# Fitting a three-helix minibinder to a Spc25-like kinetochore protein

The target is a Spc25-like kinetochore protein from Zygoptera, the damselflies; the sequence used may be one domain of it. Spc25 belongs to the Ndc80 complex, which helps attach chromosomes to spindle microtubules. The binder is a 78-residue minibinder. No experiment stands behind any of what follows: the structures and the effects of the edits are all computed predictions.

Target sequence: MMDFCVDIRKDFKAKLQSRIEFFHRCDAITQFMTIQIKNRRDMERLRQQVEDQKKVKESYLESNQLLKQKLKESNMKKENLLKEISDLKTQEQEVIKHRESRVAHVRYLWKSYILAIDFYKSRLNCHIELLDDLIIWSFTNLSVDSKKAFMVKLKNQDDRWSCTAMVPKLKNGDALMEMLKETNDIQGFLSTVRSRFKRIAKLKN

Starting binder sequence: MKLLLKLFIILQSYEIYVLEQDEKLSSKETIKQAIKVTKNFQSALIKKDFDNEKEYEKVMNELQEAIEELEEILKKLK

Predicted complex (target, then binder):
Amino acid sequence: MMDFCVDIRKDFKAKLQSRIEFFHRCDAITQFMTIQIKNRRDMERLRQQVEDQKKVKESYLESNQLLKQKLKESNMKKENLLKEISDLKTQEQEVIKHRESRVAHVRYLWKSYILAIDFYKSRLNCHIELLDDLIIWSFTNLSVDSKKAFMVKLKNQDDRWSCTAMVPKLKNGDALMEMLKETNDIQGFLSTVRSRFKRIAKLKN
Amino acid sequence: MKLLLKLFIILQSYEIYVLEQDEKLSSKETIKQAIKVTKNFQSALIKKDFDNEKEYEKVMNELQEAIEELEEILKKLK
């Protein structure tokens, strides 16, 4: 009777111990599954972060390449503009030199004109005044009395010479004016008028 | 300008008439100076100063004729 009770008690403890081990094993499996689910979610997040960073990196590389290309193009434009500026400066210097040579020539020609005319004025005893289209030709040093005027007024229109006034009036003055108009011989006219004025200057003694 | 050129040519031709009229030949030095002045003026002219080449040649020939006339007068004064 007592040996039967001891056997029941041992069987109960063995079953209880087996249930505790089973419950402990289930708890361990549950914890392991929980960790694996977390690790899987963390790996998915990290994988997404890496992919997002890769896209951002690719965007930066593309933008950097575009900026390098723009910089290269800008440098080429700058070099081309500097070359154009250099060429324009060379052309400007050539134009300046040509203009300076032209100005020097015009100045020399003008001086040559003035000197030549002044030389003949003093040599031929004449004074010439220019008033638009009118030429006042005075014969100087014909008389000892420098107050006496001997002059003619001349016009040149369309390469035709005419005399509009004589001081003093000559006896045949109108005929001489008409002859100048007909022949256009200004040198002969001036020579004849000078000869007549020279006679008048002598006769007033 | 064109009037000044006309006056210069007139003065050169007129010189010959005045010398004949006064029965005086200017001194040799004065004629030498006239030749020098005319040659200097001739040398200052270039084709670019004229409207066309024919005008340039006409003026250059007129100046050259005046120089030759003055040179002949200078020759006769010896």
């Amino acid at each position: 009777m007592m040996d039967f009770c001891v056997d029941i008690r041992k069987d109960f403890k063995a079953k209880l111990q087996s249930r505790i081990e089973f419950f402990h094993r289930c708890d361990a499996i549950t914890q392991f599954m929980t960790i694996q689910i977390k690790n899987r979610r963390d790996m998915e997040r990290l994988r997404q972060q890496v992919e997002d960073q890769k896209k951002v990196k690719e965007s930066y590389l593309e933008s950097n390449q575009l900026l390098k290309q723009k910089l290269k193009e800008s440098n080429m434009k700058k070099e081309n503009l500097l070359k154009e500026i250099s060429d324009l400066k060379t052309q400007e210097q050539e134009v300046i030199k040509h203009r300076e040579s032209r100005v020097a020539h015009v100045r020399y020609l003008w001086k040559s004109y003035i000197l030549a005319i002044d030389f003949y004025k003093s040599r031929l005893n004449c004074h010439i005044e220019l008033l638009d289209d009118l030429i006042i030709w005075s014969f100087t040093n014909l008389s000892v009395d420098s107050k006496k005027a001997f002059m003619v007024k001349l016009k040149n229109q369309d390469d035709r010479w005419s005399c509009t006034a004589m001081v003093p009036k000559l006896k045949n003055g109108d005929a001489l004016m008409e002859m100048l108009k007909e022949t256009n011989d200004i040198q002969g006219f001036l020579s004849t008028v000078r000869s007549r004025f020279k006679r008048i200057a002598k006769l007033k003694n | 300008m064109k009037l000044l050129l006309k006056l210069f040519i007139i003065l050169q031709s007129y010189e010959i008439y005045v010398l004949e009229q006064d029965e005086k030949l200017s001194s040799k030095e004065t004629i030498k100076q006239a030749i020098k002045v005319t040659k200097n003026f001739q040398s200052a002219l270039i084709k670019k100063d004229f409207d066309n080449e024919k005008e340039y040649e006409k003026v250059m020939n007129e100046l050259q004729e005046a120089i030759e006339e003055l040179e002949e007068i200078l020759k006769k004064l010896k």

## The site and the starting contacts

The target's site combines a long helix, a set of strands and a second helix. The long helix supplies H105, Y108, L109, Y113, A116, F119, Y120, R123 and L124. The strands add I128, L130, I135, W137 and W161, and the second helix adds I186, Q187, L190, S191 and R194. The surface is largely greasy and rich in aromatic rings, with charges around it: R102, R123 and R194 are positive, D159 negative.

In the starting design, the binder's helix 1 lies over much of this surface. Its L7, F8, I10 and L11 pack on target residues such as W137, Y120 and A116, while K6 reaches N156 and D159. Helix 2 runs along the target's long helix, with A34 and V37 on F119 and A44 on Y108 and L109. The loop after it brings I46 to H105 and D49 to R102.

An edit written K6R replaces the binder's lysine 6 with arginine. Each variant is compared with the reference, the best design so far, which changes only when a variant is predicted to bind better.

## The helix 1–helix 2 turn, near R123

The first variant, S26P/T30I, is predicted to bind worse than the reference. S26 sits in the binder's loop between helices 1 and 2 and has no steady contact with the target. T30, early in helix 2, packs on the target's R123. With both edits in place the model no longer settles on a dependable placement, so the new side chains can't be assigned contacts. Isoleucine has no polar group to offer the charged R123, which may contribute, but the two edits came together and neither can be blamed alone. The reference is unchanged.

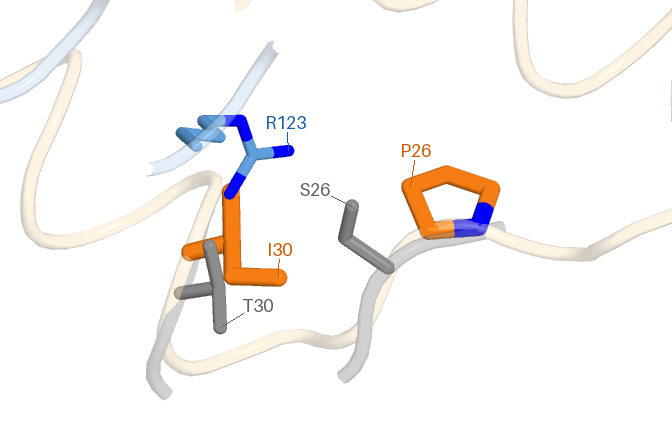
S26P/T30I laid onto the earlier design's pose, with the old side chains in gray, the new ones in orange and the target's R123 in blue. In every panel, a dashed line is a polar contact in that particular model; only those that persist from model to model count as bonds in the text.

L19A, near the end of the binder's helix 1, is predicted to diminish binding. L19 only grazes the target's R123, and the alanine variant has no reliable modelled pose. Alanine is smaller and less greasy, but so slight a contact doesn't really explain the loss. The reference stays as it is.

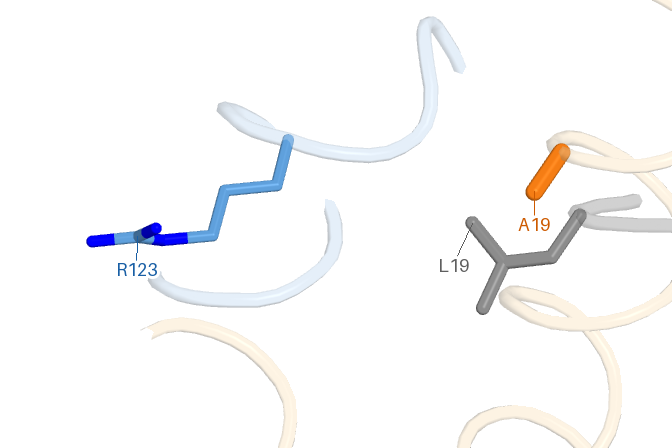
Close-up of L19A beside the target's R123.

## Helix 1 over W137 and L190, and at N156 and D159

Y14L, in the middle of the binder's helix 1, is also predicted to bind worse. In the reference, Y14 packs on the target's W137 and L190. Leucine is still greasy but lacks an aromatic ring, which may matter beside a tryptophan. No trustworthy pose emerges to show what L14 would touch, and the edit is not kept.

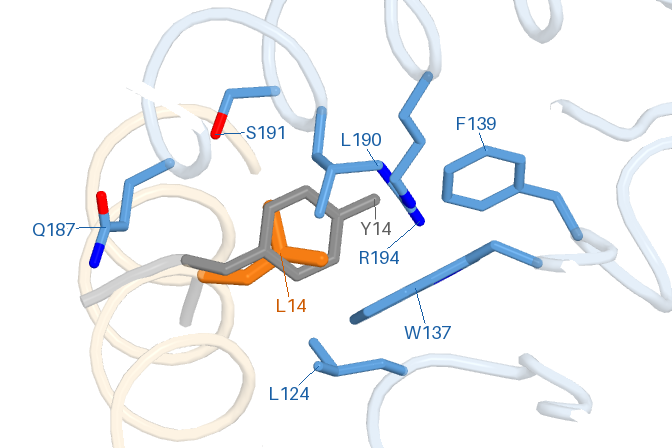
Close-up of Y14L with the target's W137, L190 and neighboring residues.

K6R, near the start of helix 1, is predicted to diminish binding. The binder's K6 makes a hydrogen bond to the target's N156 and a salt bridge with D159. Arginine keeps the positive charge, so charge alone seems not to be enough here; its larger, differently shaped end may fit less well. The modelled placement is too uncertain to say more, and K6 remains.

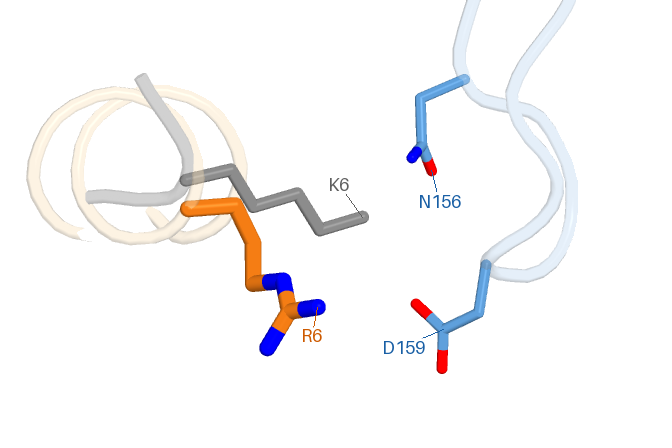
Close-up of K6R with the target's N156 and D159.

## Helix 1 beside Y120 and L124

E15Y, also on helix 1, is predicted to boost binding. The original E15 packs on the target's Y120 and L124. Y15 keeps both contacts and adds F119 and R123, and a large aromatic side chain plausibly suits this patch better than a charged one. Elsewhere, the binder's L4 gains a backbone hydrogen bond to Y113, F8 packs on Y113 and L11 on I117. In exchange, V18 loses R194, and D22 loses its salt bridges with R194 and K198. The variant becomes the new reference.

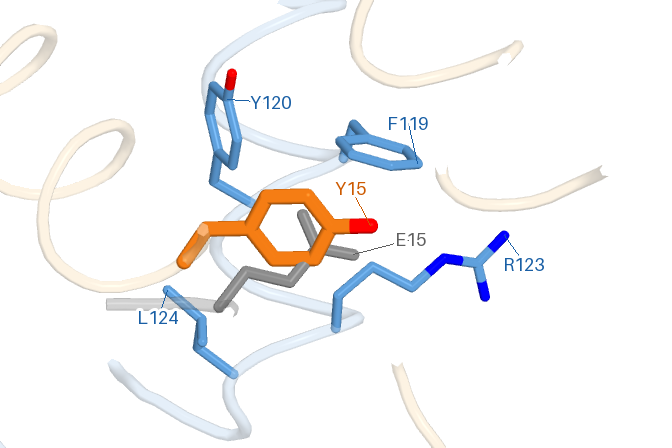
Close-up of E15Y with the target's F119, Y120, R123 and L124.

## The far loop at H105, and helix 2 at R123

I46T, in the loop after the binder's helix 2, is predicted to bind worse. I46 packs on the target's H105, whereas T46 only brushes it, as might be expected of a smaller, less greasy side chain. Contacts also disappear elsewhere: L4's backbone hydrogen bond to Y113, F8 on I117 and Y15 on R123. I46 is retained.

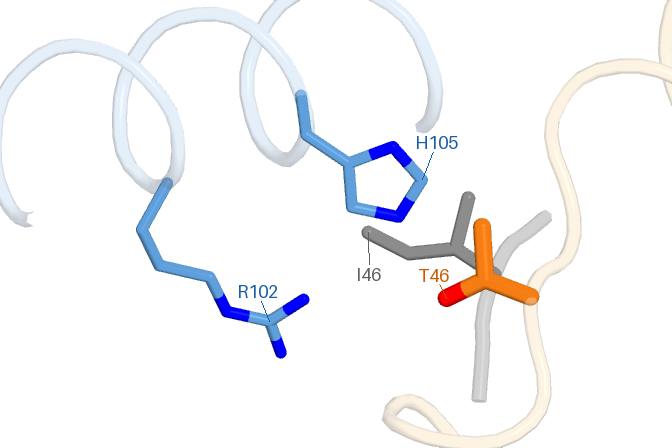
Close-up of I46T with the target's R102 and H105.

T30L returns to the start of helix 2 and is predicted to bind far worse. In the current reference, T30 packs on the target's F119 and R123. Leucine is bulkier and, like isoleucine, has nothing polar to offer R123. That may be part of the problem, but without a dependable pose the size of the drop is unexplained. T30 stays.

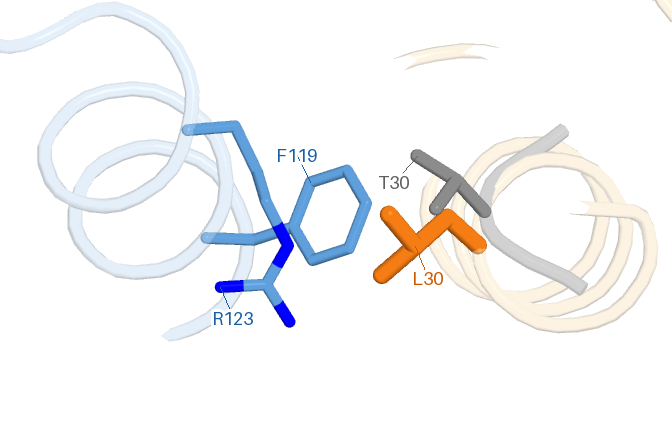
Close-up of T30L with the target's F119 and R123.

## Position 14, between W137 and R194

Y14D is predicted to bind far worse. By now the binder's Y14 packs on the target's L124, W137, Q187, L190 and S191. D14 keeps L124, gains a salt bridge with R194 and makes a backbone hydrogen bond to Q187, but loses its packing on W137, L190 and S191. One new salt bridge probably can't pay for putting a small, charged side chain on a greasy, aromatic surface. Helix 2 also loses V37's contact with F119 and N40's hydrogen bond to S112. The reference is untouched.

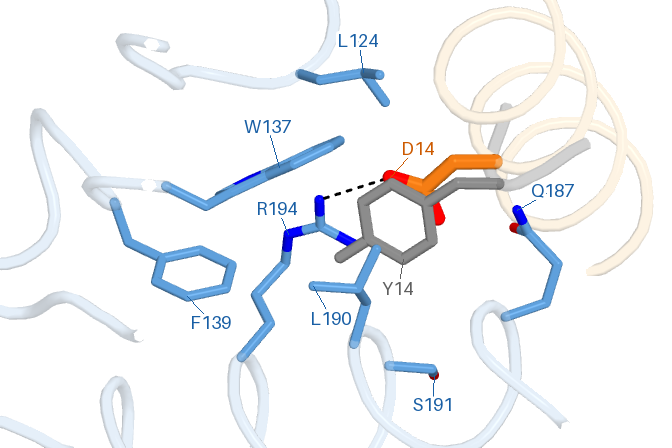
Close-up of Y14D with the target's L124, W137, Q187, L190 and R194.

Y14F, at the same position, is predicted to boost binding. F14 packs on the target's L124, F139, L190, S191 and R194, giving up W137 and Q187. Phenylalanine keeps the aromatic ring and drops the polar hydroxyl, which plausibly suits these greasy surroundings. The gain comes despite two losses elsewhere: Y17's contact with Q187 and K58's salt bridge with D159. This variant is now the reference.

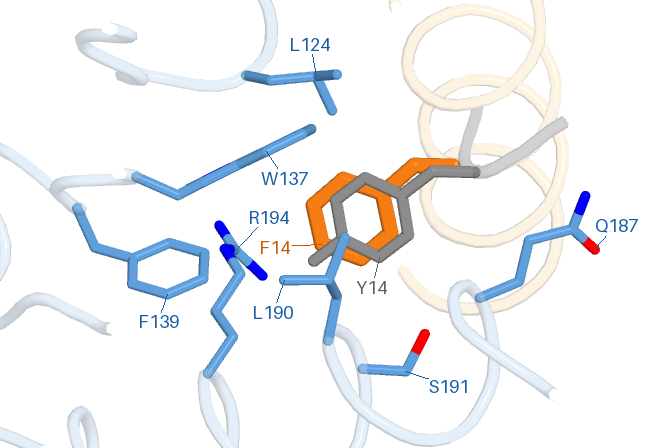
Close-up of Y14F with the target's L124, W137, F139, L190 and R194.

## Helix 1 at I117 and W137, with helix 2 at R123

L11I/T30D pairs an edit in the binder's helix 1 with one in helix 2, and is predicted to bind better. L11 packs on the target's I117, I128 and W137; I11 keeps I117 and W137, loses I128 and adds Y120, K121 and L124. T30 packs on F119 and R123; D30 gives up F119 but forms a salt bridge with R123. Opposite charges make that second change a natural candidate for the gain, though the pair doesn't show how much either edit contributes. F8 loses its contact with Y120. Both edits carry forward in the new reference.

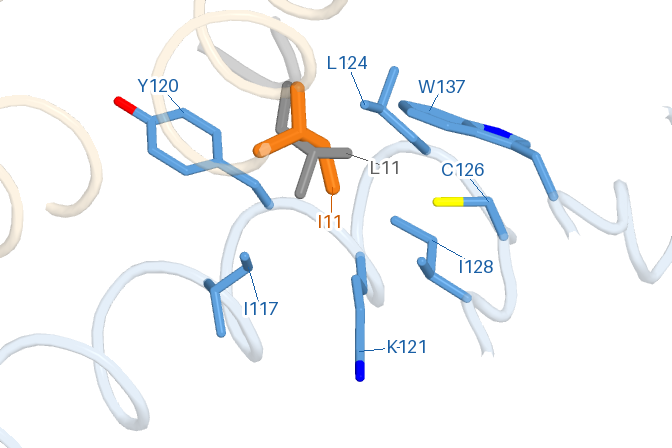
Close-up of L11I with the target's I117, Y120, K121, L124 and W137.

## Along helix 1, from position 9 to 12

I9D is predicted to leave binding about the same. Neither I9 nor D9 has a steady contact with the target, so even a switch from greasy to charged has little to disturb. The only change noted is K6 packing on N156. The reference stands.

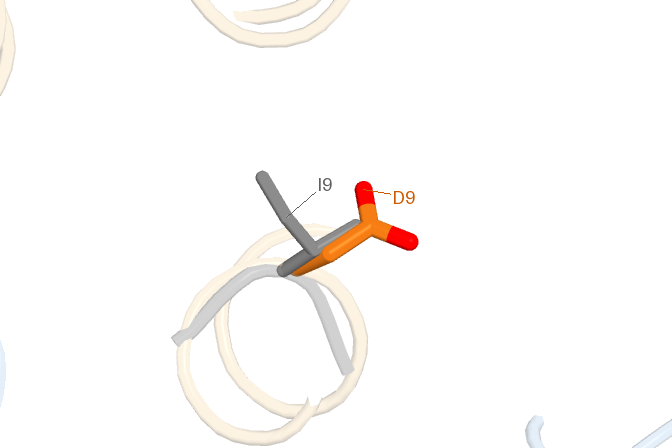
Close-up of I9D, where no target residue is close enough to be drawn.

Q12N is predicted to diminish binding. Both Q12 and N12 pack on the target's Y120 and hydrogen-bond to it, so the local contacts don't explain the result. Asparagine is shorter, which may weaken the fit. Elsewhere, V37 loses L115 and F119 while L7 gains I135. Q12 is kept.

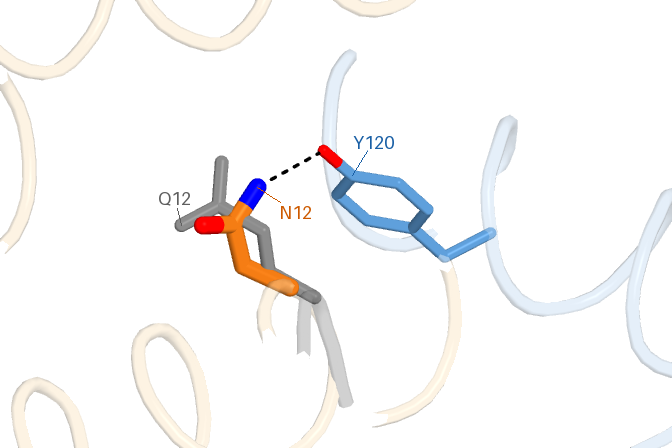
Close-up of Q12N with the target's Y120.

I11T is predicted to make little difference. T11 keeps only W137 of the five target residues that I11 packs on, losing I117, Y120, K121 and L124. L7 picks up I135, but the contacts don't show why so much lost packing costs so little. The reference keeps I11.

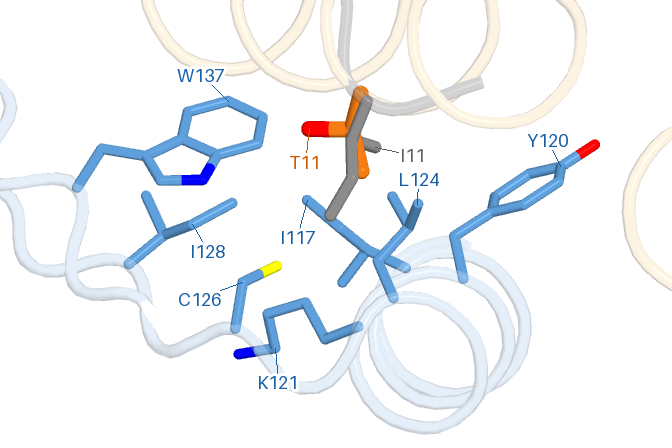
Close-up of I11T with the target's I117, Y120, L124 and W137.

## The far loop at R102 and H105

D49N, in the loop after the binder's helix 2, is predicted to bind about as well as the reference. D49 makes a salt bridge with the target's R102, and both packs on and hydrogen-bonds to H105. The uncharged N49 keeps only the hydrogen bond. V37 also loses L115, and N40 its hydrogen bond to Y108. The salt bridge therefore seems to add little to predicted binding. D49 remains.

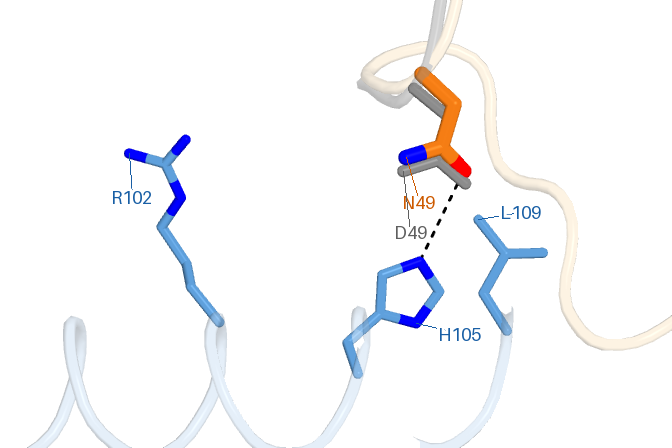
Close-up of D49N with the target's R102, H105 and L109.

## The start of helix 1, at Y113 and L130

L4E, in the first turns of helix 1, is predicted to bind better. The backbone hydrogen bond from position 4 to the target's Y113 survives, as does the packing on Y113, and E4 also packs on L130. Nearby, L3 gains L130 and D133, and K6 packs on N156, while Q12 loses its hydrogen bond to Y120. The added contacts fit the gain, but no salt bridge accounts for the glutamate's charge, so the reason remains open. The variant becomes the reference.

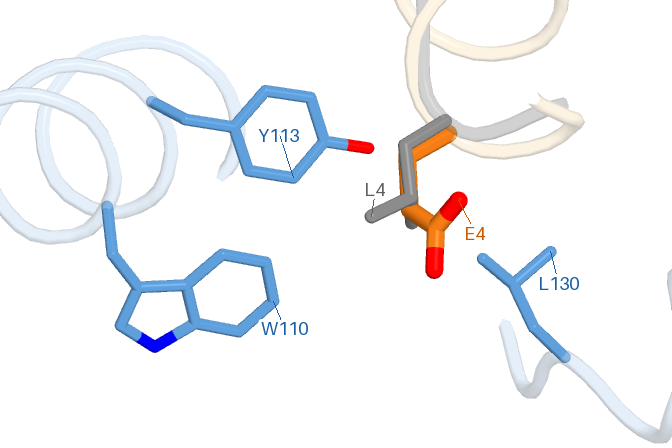
Close-up of L4E with the target's W110, Y113 and L130.

L7V/Y17R changes two helix 1 positions and is predicted to leave binding about level. L7 packs on the target's I117, I128, L130, I135 and W137; the smaller V7 keeps only I128 and I135. Y17 packs on S191, while R17 packs on Q187 and forms a salt bridge with D185. Q21 gains a hydrogen bond to S191, and S13 loses its backbone hydrogen bond to Q187. Lost packing and a new charge pair may offset each other, but the two effects can't be separated. Neither edit is adopted.

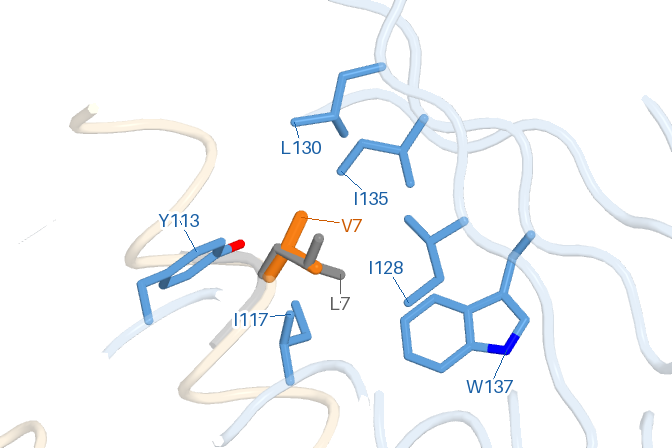
Close-up of L7V with the target's I117, I128, L130, I135 and W137.

## The complete interface

The best design overall is the reference that carries L4E, L11I, Y14F, E15Y and T30D. It is predicted to bind far better than the starting design, with a confidently modelled interface.

Final binder sequence: MKLELKLFIIIQSFYIYVLEQDEKLSSKEDIKQAIKVTKNFQSALIKKDFDNEKEYEKVMNELQEAIEELEEILKKLK

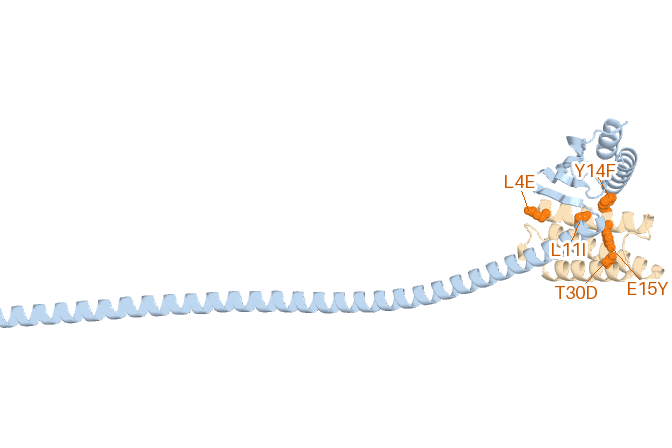
The whole final complex, with the target in pale blue, the binder in pale orange and the side chains that differ from the start as orange spheres.

## What this target wants from a binder

The predictions favor a helix 1 that covers the target's greasy, aromatic surface. Position 14 is the clearest case: phenylalanine is favored over tyrosine, while leucine does worse and aspartate far worse. Position 15, beside Y120 and L124, favors tyrosine over glutamate.

Polar contacts matter in particular places. Lysine is favored over arginine at position 6, facing N156 and D159, and glutamine over asparagine at position 12, against Y120. Glutamate is favored over leucine at position 4, for reasons the contacts only partly show.

At position 30, facing R123, aspartate looks promising, though it was seen only alongside L11I. Leucine there is strongly disfavored, and isoleucine did poorly alongside S26P. Isoleucine at position 46 is favored over threonine against H105, and leucine 19 is better left in place even though its role is unclear.

Other positions look more forgiving. Position 9 tolerates a charge, position 11 accepts threonine in place of isoleucine, and position 49 does about as well without its charge. Valine 7 and arginine 17 are tolerated as a pair, which doesn't show that either is neutral alone.

The main things to avoid are a charge at position 14 and a greasy, branched side chain at position 30. A count of contacts is also a poor guide by itself: some edits here lose many at no predicted cost, while others keep theirs and are still predicted to bind worse.